Student: How can a binder cover a helical surface where leucines and valines lie among lysines, arginines and a glutamate, burying the greasy groups without stranding the charges? The target is an ATP-cone domain-containing protein from the Microgenomates group.

Target: MVKDPPSRKATEGKEGGEKMADLQVQKKDGRLEAFDRSKILNGLIKSGASATEAESVTSQVENWASTAAVNNVIKTADIRTKVLELLRSVNPTVTASFEAYRKPV

Starting minibinder, 89 residues: SPFGFLVRNYKKFKKIVIKAYKNKNKSAKTLKKEVVKDLKKVLPKFSDEVLEEMADKEVELIKKGPLTEEIILRIIGAYLEILLDAILD

Predicted structure:
Amino acid sequence: MVKDPPSRKATEGKEGGEKMADLQVQKKDGRLEAFDRSKILNGLIKSGASATEAESVTSQVENWASTAAVNNVIKTADIRTKVLELLRSVNPTVTASFEAYRKPV
Amino acid sequence: SPFGFLVRNYKKFKKIVIKAYKNKNKSAKTLKKEVVKDLKKVLPKFSDEVLEEMADKEVELIKKGPLTEEIILRIIGAYLEILLDAILD
Repeated sequence: MVKDPPSRKATEGKEGGEKMADLQVQKKDGRLEAFDRSKILNGLIKSGASATEAESVTSQVENWASTAAVNNVIKTADIRTKVLELLRSVNPTVTASFEAYRKPV
Repeated sequence: SPFGFLVRNYKKFKKIVIKAYKNKNKSAKTLKKEVVKDLKKVLPKFSDEVLEEMADKEVELIKKGPLTEEIILRIIGAYLEILLDAILD
């Protein structure tokens, strides 16, 4: 009987679901949690994004995180930096806000 | 663009900042409460703790001097970073 092979495709750098299942996020306190795309998706929706907008940003973060992780771990601070980078590239007004707020100068 | 919501939020946040500045002579405590109330209307599903952090940053900055476009952008930038930290936490 032929069954589908393993459900994991760690070598594939495309579908966030497989990488998301294995990916760990290191919090500020050092704690590890599984990467949970729904936190990002729901948080963006709570922030006023449409479902389409939230899915697009979430997908971009997932794709980046799957290639940026080291030993399947990515830091929350690095996810934050990537999301801010994406936001800066899209809108000059948002970009100006981030430039004005930057902590270290 | 998937980031249109940020432009929509920028407009709402800027209105909140300008309103708070017009009332900057009120105590920081009173002004913070008013800002949290206004932020809740825009972000009803975020916790009061997150909204209070945003309001604290706004009150701090509007009391430092004249409200320039740069200060408005700094306040809104702080909002975005606080919201993002809440989302990722």

Tutor: Every structure and binding effect here is predicted, and none is measured. Each candidate is compared with the parent sequence, the best design so far. I mark target residues as such; the rest are the binder's.

Student: What do valine in place of Leu43, arginine in place of Lys57 and glutamate in place of Leu88 do to affinity?

Tutor: They sharply reduce predicted affinity, leaving no reliable pose. Leu88 lies against target Thr76, Ile79 and Arg80, where burying a carboxylate may be costly, though the other mutations could contribute.

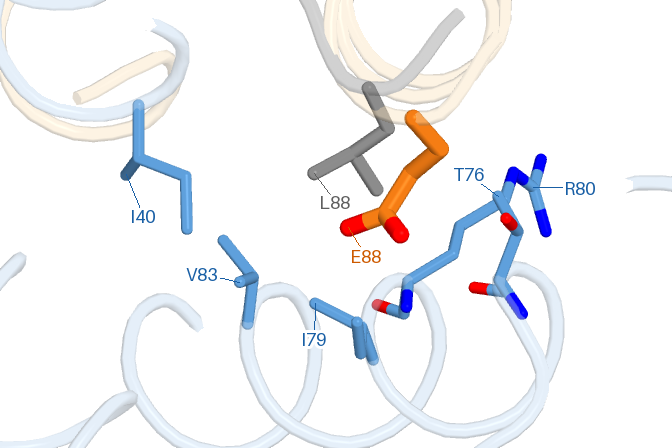
Glutamate in place of Leu88, overlaid on the parent pose near target Thr76, Ile79 and Arg80, with the old side chain gray, the new orange and target residues blue. Here and below, any dashes link polar atoms that lie close in one sampled model; the text follows the consensus of the predictions, so the two can differ.

Student: Say what threonine in place of Gly77, tryptophan in place of Ile87 and phenylalanine in place of Leu88 do to the interaction.

Tutor: They loosen it greatly in the model, and no convincing pose emerges. Ile87 sits directly against target Gly43, and every mutation adds bulk, so crowding is plausible.

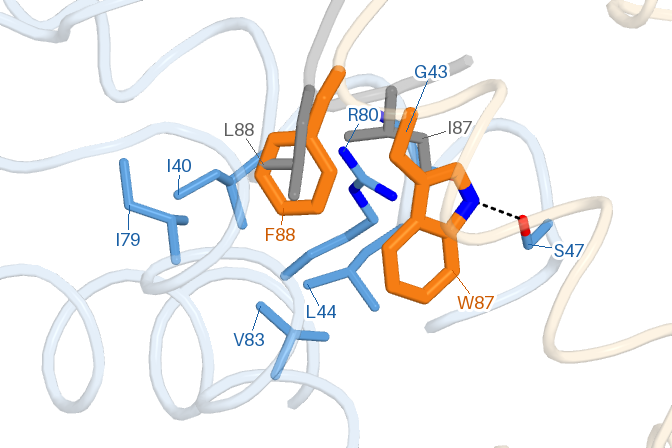
Phenylalanine in place of Leu88 and tryptophan in place of Ile87, with target Ile40, Gly43 and Ile79.

Student: Do leucine in place of Val7, phenylalanine in place of Tyr10 and glycine in place of Lys45 make a better binder?

Tutor: Yes, by prediction, and this becomes the parent sequence. Position 7 still grazes target Asn91, and ring 10 meets target Thr93 without its hydroxyl. Removing Lys45 may relieve repulsion from target Lys46, but no mutation is tested alone.

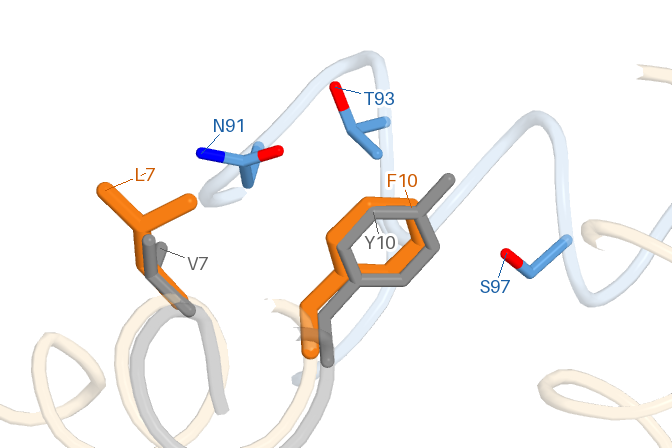
Phenylalanine in place of Tyr10 and leucine in place of Val7, with target Asn91 and Thr93.

Student: How do leucine in place of Arg8 and valine in place of Leu84 affect affinity?

Tutor: They raise predicted affinity, and both carry forward. Val84 keeps leucine's contacts with target Arg80, Val83 and Leu84, while Ile87 gains target Leu44, perhaps because the helix settles closer. The gain comes despite losing Arg8's salt bridge to target Glu53 and hydrogen bond to target Gly48.

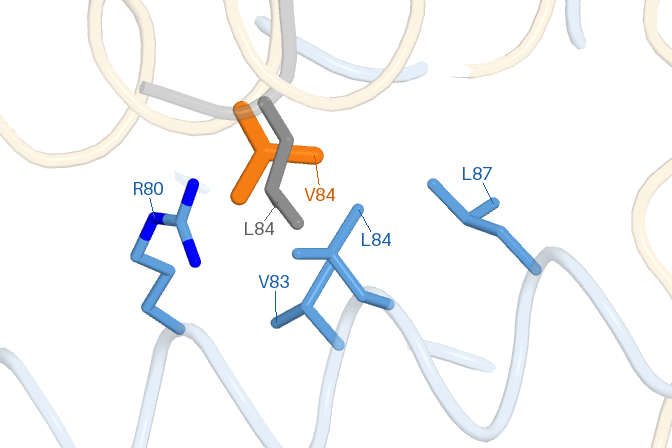
Valine in place of Leu84, with target Arg80, Val83 and Leu84.

Student: What happens to the interaction with arginine in place of Leu8 and phenylalanine in place of both Val84 and Leu88?

Tutor: It is predicted to loosen greatly. Arg8 regains its polar contacts and Phe84 reaches target Leu87 and Phe98, but position 88 loses its backbone hydrogen bond to target Lys27. The rings may keep their helix from seating well.

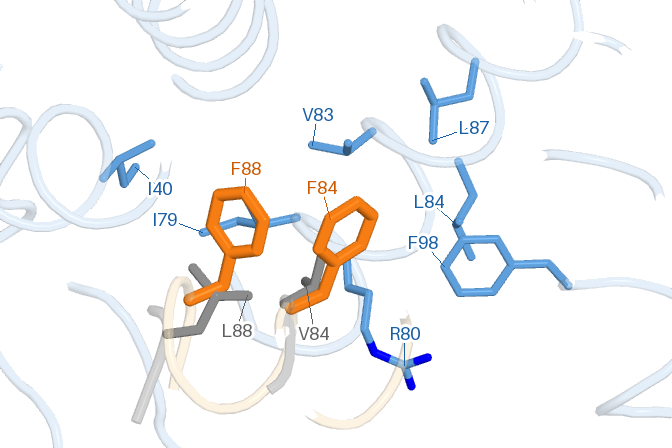
Phenylalanine in place of Leu88 and Val84, with target Ile79, Val83 and Phe98.

Student: Is the binder better with phenylalanine in place of both Leu80 and Val84, and serine in place of Glu81?

Tutor: No, it is computed to be far worse. Both rings reach target Phe98, but Ser81 offers only a hydrogen bond to target Arg80 where glutamate forms salt bridges with target Arg80 and Arg88. Lost charge pairing or bulk at 84 could be responsible.

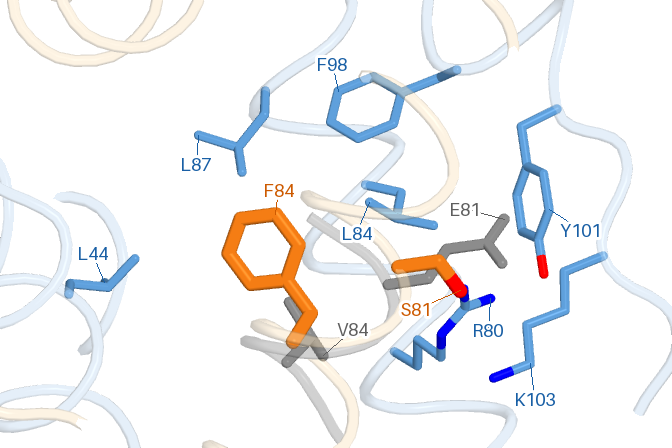
Phenylalanine in place of Val84 and serine in place of Glu81, with target Arg80, Phe98 and Tyr101.

Student: What do arginine in place of Leu8 and tyrosine in place of Leu61 do to affinity?

Tutor: They leave predicted affinity about the same, so the parent sequence stays. Arg8 again bonds to target Gly48 and Glu53, while Tyr61 brushes target Tyr101. Those bonds may barely repay the cost of shedding water.

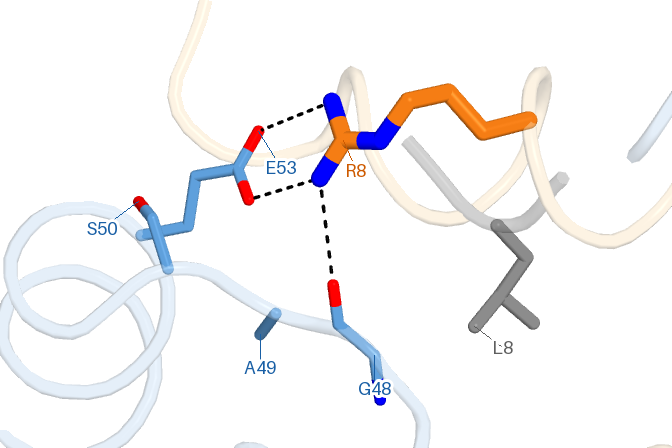
Arginine in place of Leu8, with the old binder overlaid on the new pose near target Gly48 and Glu53.

Student: Say what glutamate in place of Phe46, leucine in place of Glu70 and lysine in place of Ile87 do to the interaction.

Tutor: They loosen the modelled interaction severely, with no dependable pose. Phe46 rests on target Lys46 and Ser47, and Ile87 on target Gly43 and Leu44. Charged replacements probably suit that close packing poorly.

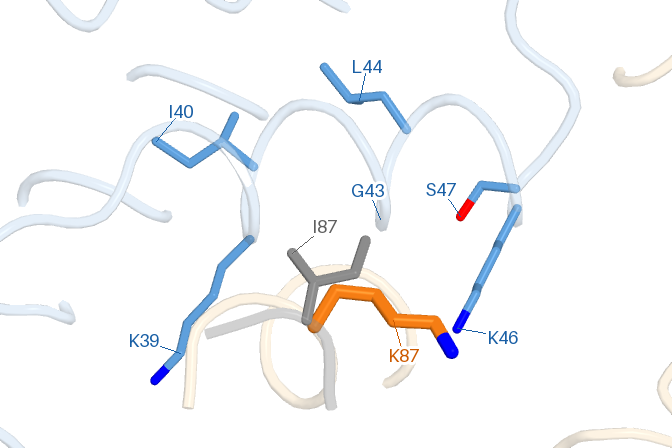
Lysine in place of Ile87, with target Lys39, Gly43 and Leu44.

Student: Do tryptophan in place of Phe3, alanine in place of Ile87 and phenylalanine in place of Leu88 improve the binder?

Tutor: No, it is predicted to be far worse and cannot be placed reliably. Alanine may leave a gap over target Gly43 and Leu44, but either new ring could also matter.

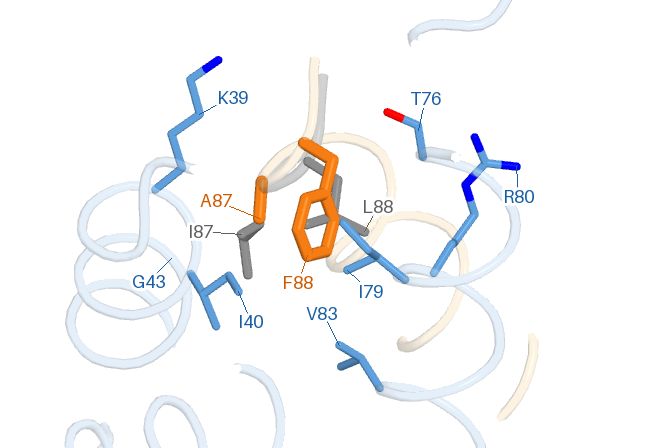
Phenylalanine in place of Leu88 and alanine in place of Ile87, with target Ile40, Gly43 and Ile79.

Student: How does affinity respond to asparagine in place of Phe5, leucine in place of Asn9 and phenylalanine in place of Leu80?

Tutor: It is predicted to rise, and all three join the parent sequence. The old residues hardly engage the target. Now Asn5 hydrogen-bonds to target Gly48's backbone, the backbone at 5 and 6 bonds to target Glu53, Leu9 covers target Ser47, and Phe80 meets target Phe98. The credit cannot be divided.

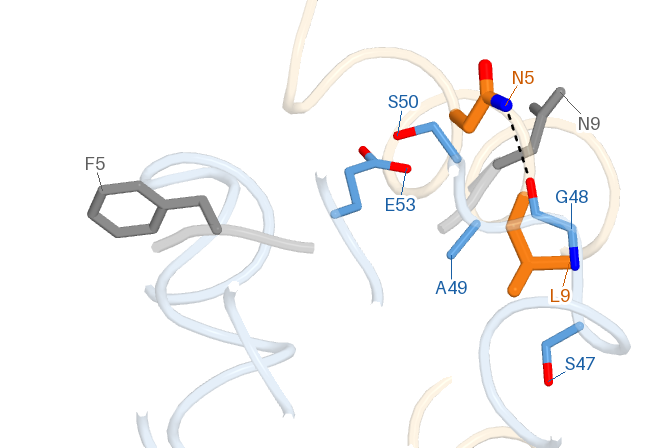
Asparagine in place of Phe5 and leucine in place of Asn9, with the old binder overlaid on the new pose near target Ser47, Gly48 and Glu53.

Student: What do phenylalanine in place of both Asn5 and Leu88, and threonine in place of Pro66, do to the interaction?

Tutor: They loosen it greatly in the model. The pose shifts, and the hydrogen bonds to target Gly48 and Glu53 disappear, although Phe88 keeps the backbone bond to target Lys27. Position 66 makes no lasting contact either way, so the rings are likelier causes.

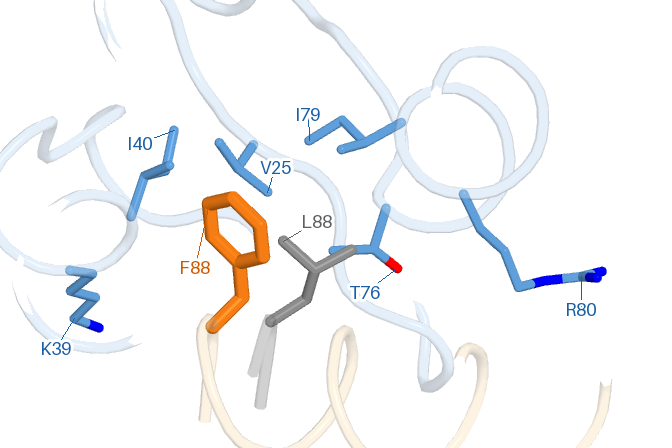
Phenylalanine in place of Leu88, with target Val25, Ile40 and Ile79.

Student: Do phenylalanine in place of Leu6 and leucine in place of Gly77 make a better binder?

Tutor: No, a worse one by prediction. Phe6 adds target Leu44, and Leu77 reaches target Phe98 and Tyr101, but position 6 loses its backbone bond to target Glu53. Extra bulk may disturb that geometry.

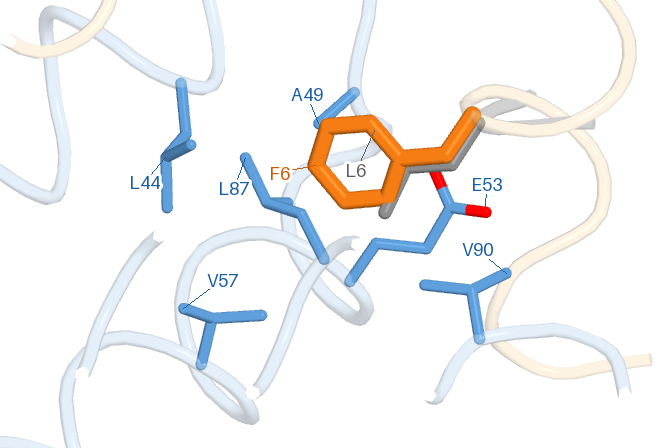
Phenylalanine in place of Leu6, with target Leu44, Glu53 and Leu87.

Student: What do lysine in place of Leu73 and phenylalanine in place of Leu88 do to affinity?

Tutor: They reduce expected affinity steeply. Position 73 leaves target Ser97, position 88 loses its bond to target Lys27, and Glu81 no longer pairs with target Arg80. The disturbance seems to spread along the helix.

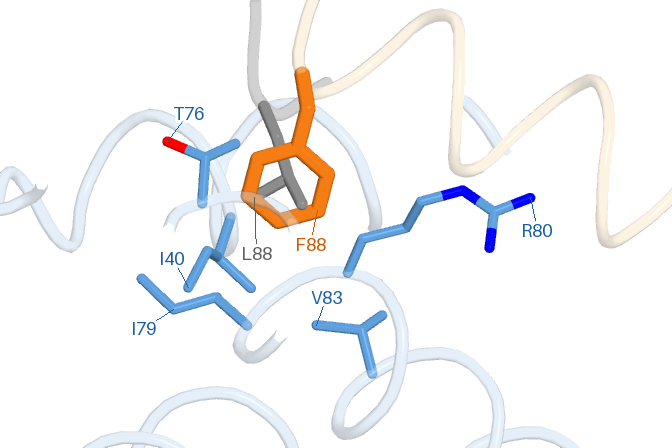
Phenylalanine in place of Leu88, with target Ile40, Ile79 and Arg80.

Student: Say what tyrosine in place of Phe3, valine in place of Leu88 and glutamine in place of Asp89 do to the interaction.

Tutor: Nothing notable; the predicted interaction holds, and the parent sequence stays. Tyr3 still touches target Val90, and Gln89 adds a backbone bond to target Lys27. Val88 loses target Ile40 but keeps target Lys27, Ile79 and Arg80, so a smaller aliphatic residue seems tolerated.

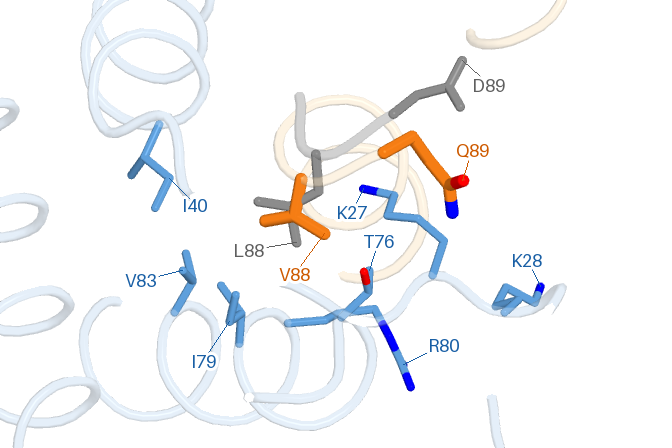
Valine in place of Leu88 and glutamine in place of Asp89, with target Lys27, Ile79 and Arg80.

Student: Is the binder better with phenylalanine in place of Asn5 and glutamate in place of Asp85?

Tutor: No, it is modelled as worse. Phe5 loses the hydrogen bond to target Gly48, and the longer Glu85 pairs with target Lys103 instead of target Arg80. Either change could explain it.

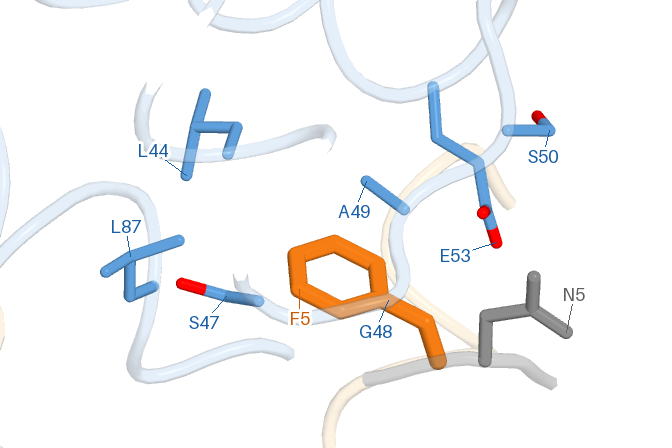
Phenylalanine in place of Asn5, with target Gly48, Ala49 and Glu53.

Student: How do phenylalanine in place of Leu43, tryptophan in place of Phe80 and lysine in place of Leu83 affect affinity?

Tutor: They greatly reduce predicted affinity. All three touch target Ser47, and Trp80 also gains target Leu87 and Val94, yet Asn5 loses its hold on target Gly48, Ala49 and Glu53. Added bulk may push the binder's first helix away.

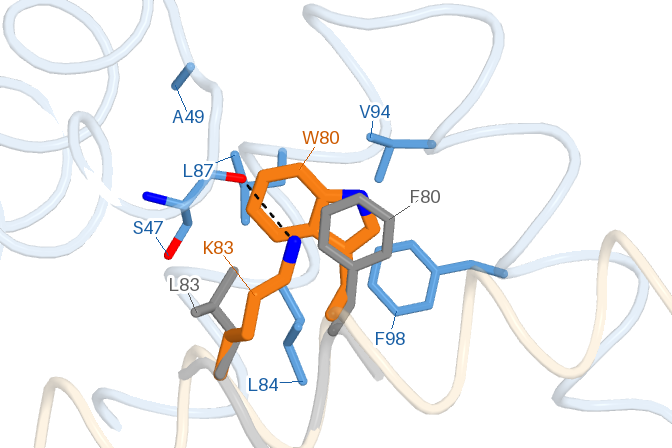
Tryptophan in place of Phe80 and lysine in place of Leu83, with target Ser47, Val94 and Phe98.

Student: Which design is best overall?

Tutor: The candidate that introduces Asn5, Leu9 and Phe80 while inheriting Leu7, Leu8, Phe10, Gly45 and Val84. It is predicted to bind far better than the start, with a confidently modelled interface.

Its sequence: SPFGNLLLLFKKFKKIVIKAYKNKNKSAKTLKKEVVKDLKKVLPGFSDEVLEEMADKEVELIKKGPLTEEIILRIIGAYFEILVDAILD

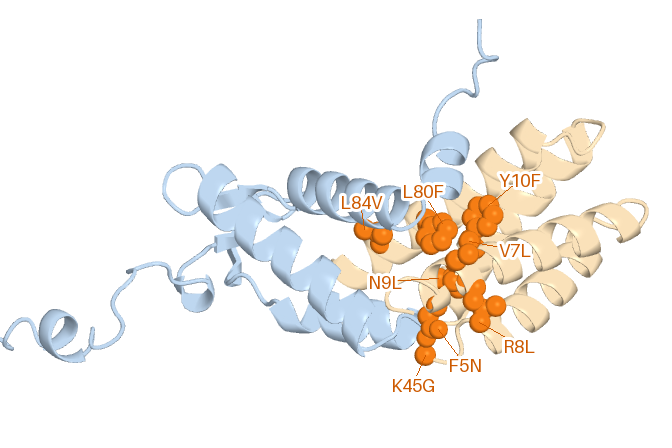
The final complex, with the target pale blue, the binder pale orange and side chains that differ from the start as orange spheres.

Student: So what does this target want from a binder?

Tutor: The predictions favor compact aliphatic residues along the binder's last helix: Val84 against target Val83 and Leu84, Ile87 over target Gly43, and leucine or valine at 88, whose backbone bonds to target Lys27. Alongside them, Glu81 and Asp85 pair with target Arg80, and aromatic Phe80 meets target Phe98. On the first helix, they favor polar Asn5 with Leu6 and Leu9, around target Ser47 to Glu53.

They disfavor candidates with phenylalanine at 5, 6, 84 or 88, tryptophan at 80, or charge at 87 or 88, although these mutations always come with others. Extra hydrophobic contact seldom appears to help when it costs backbone hydrogen bonds or the pairing with target Arg80.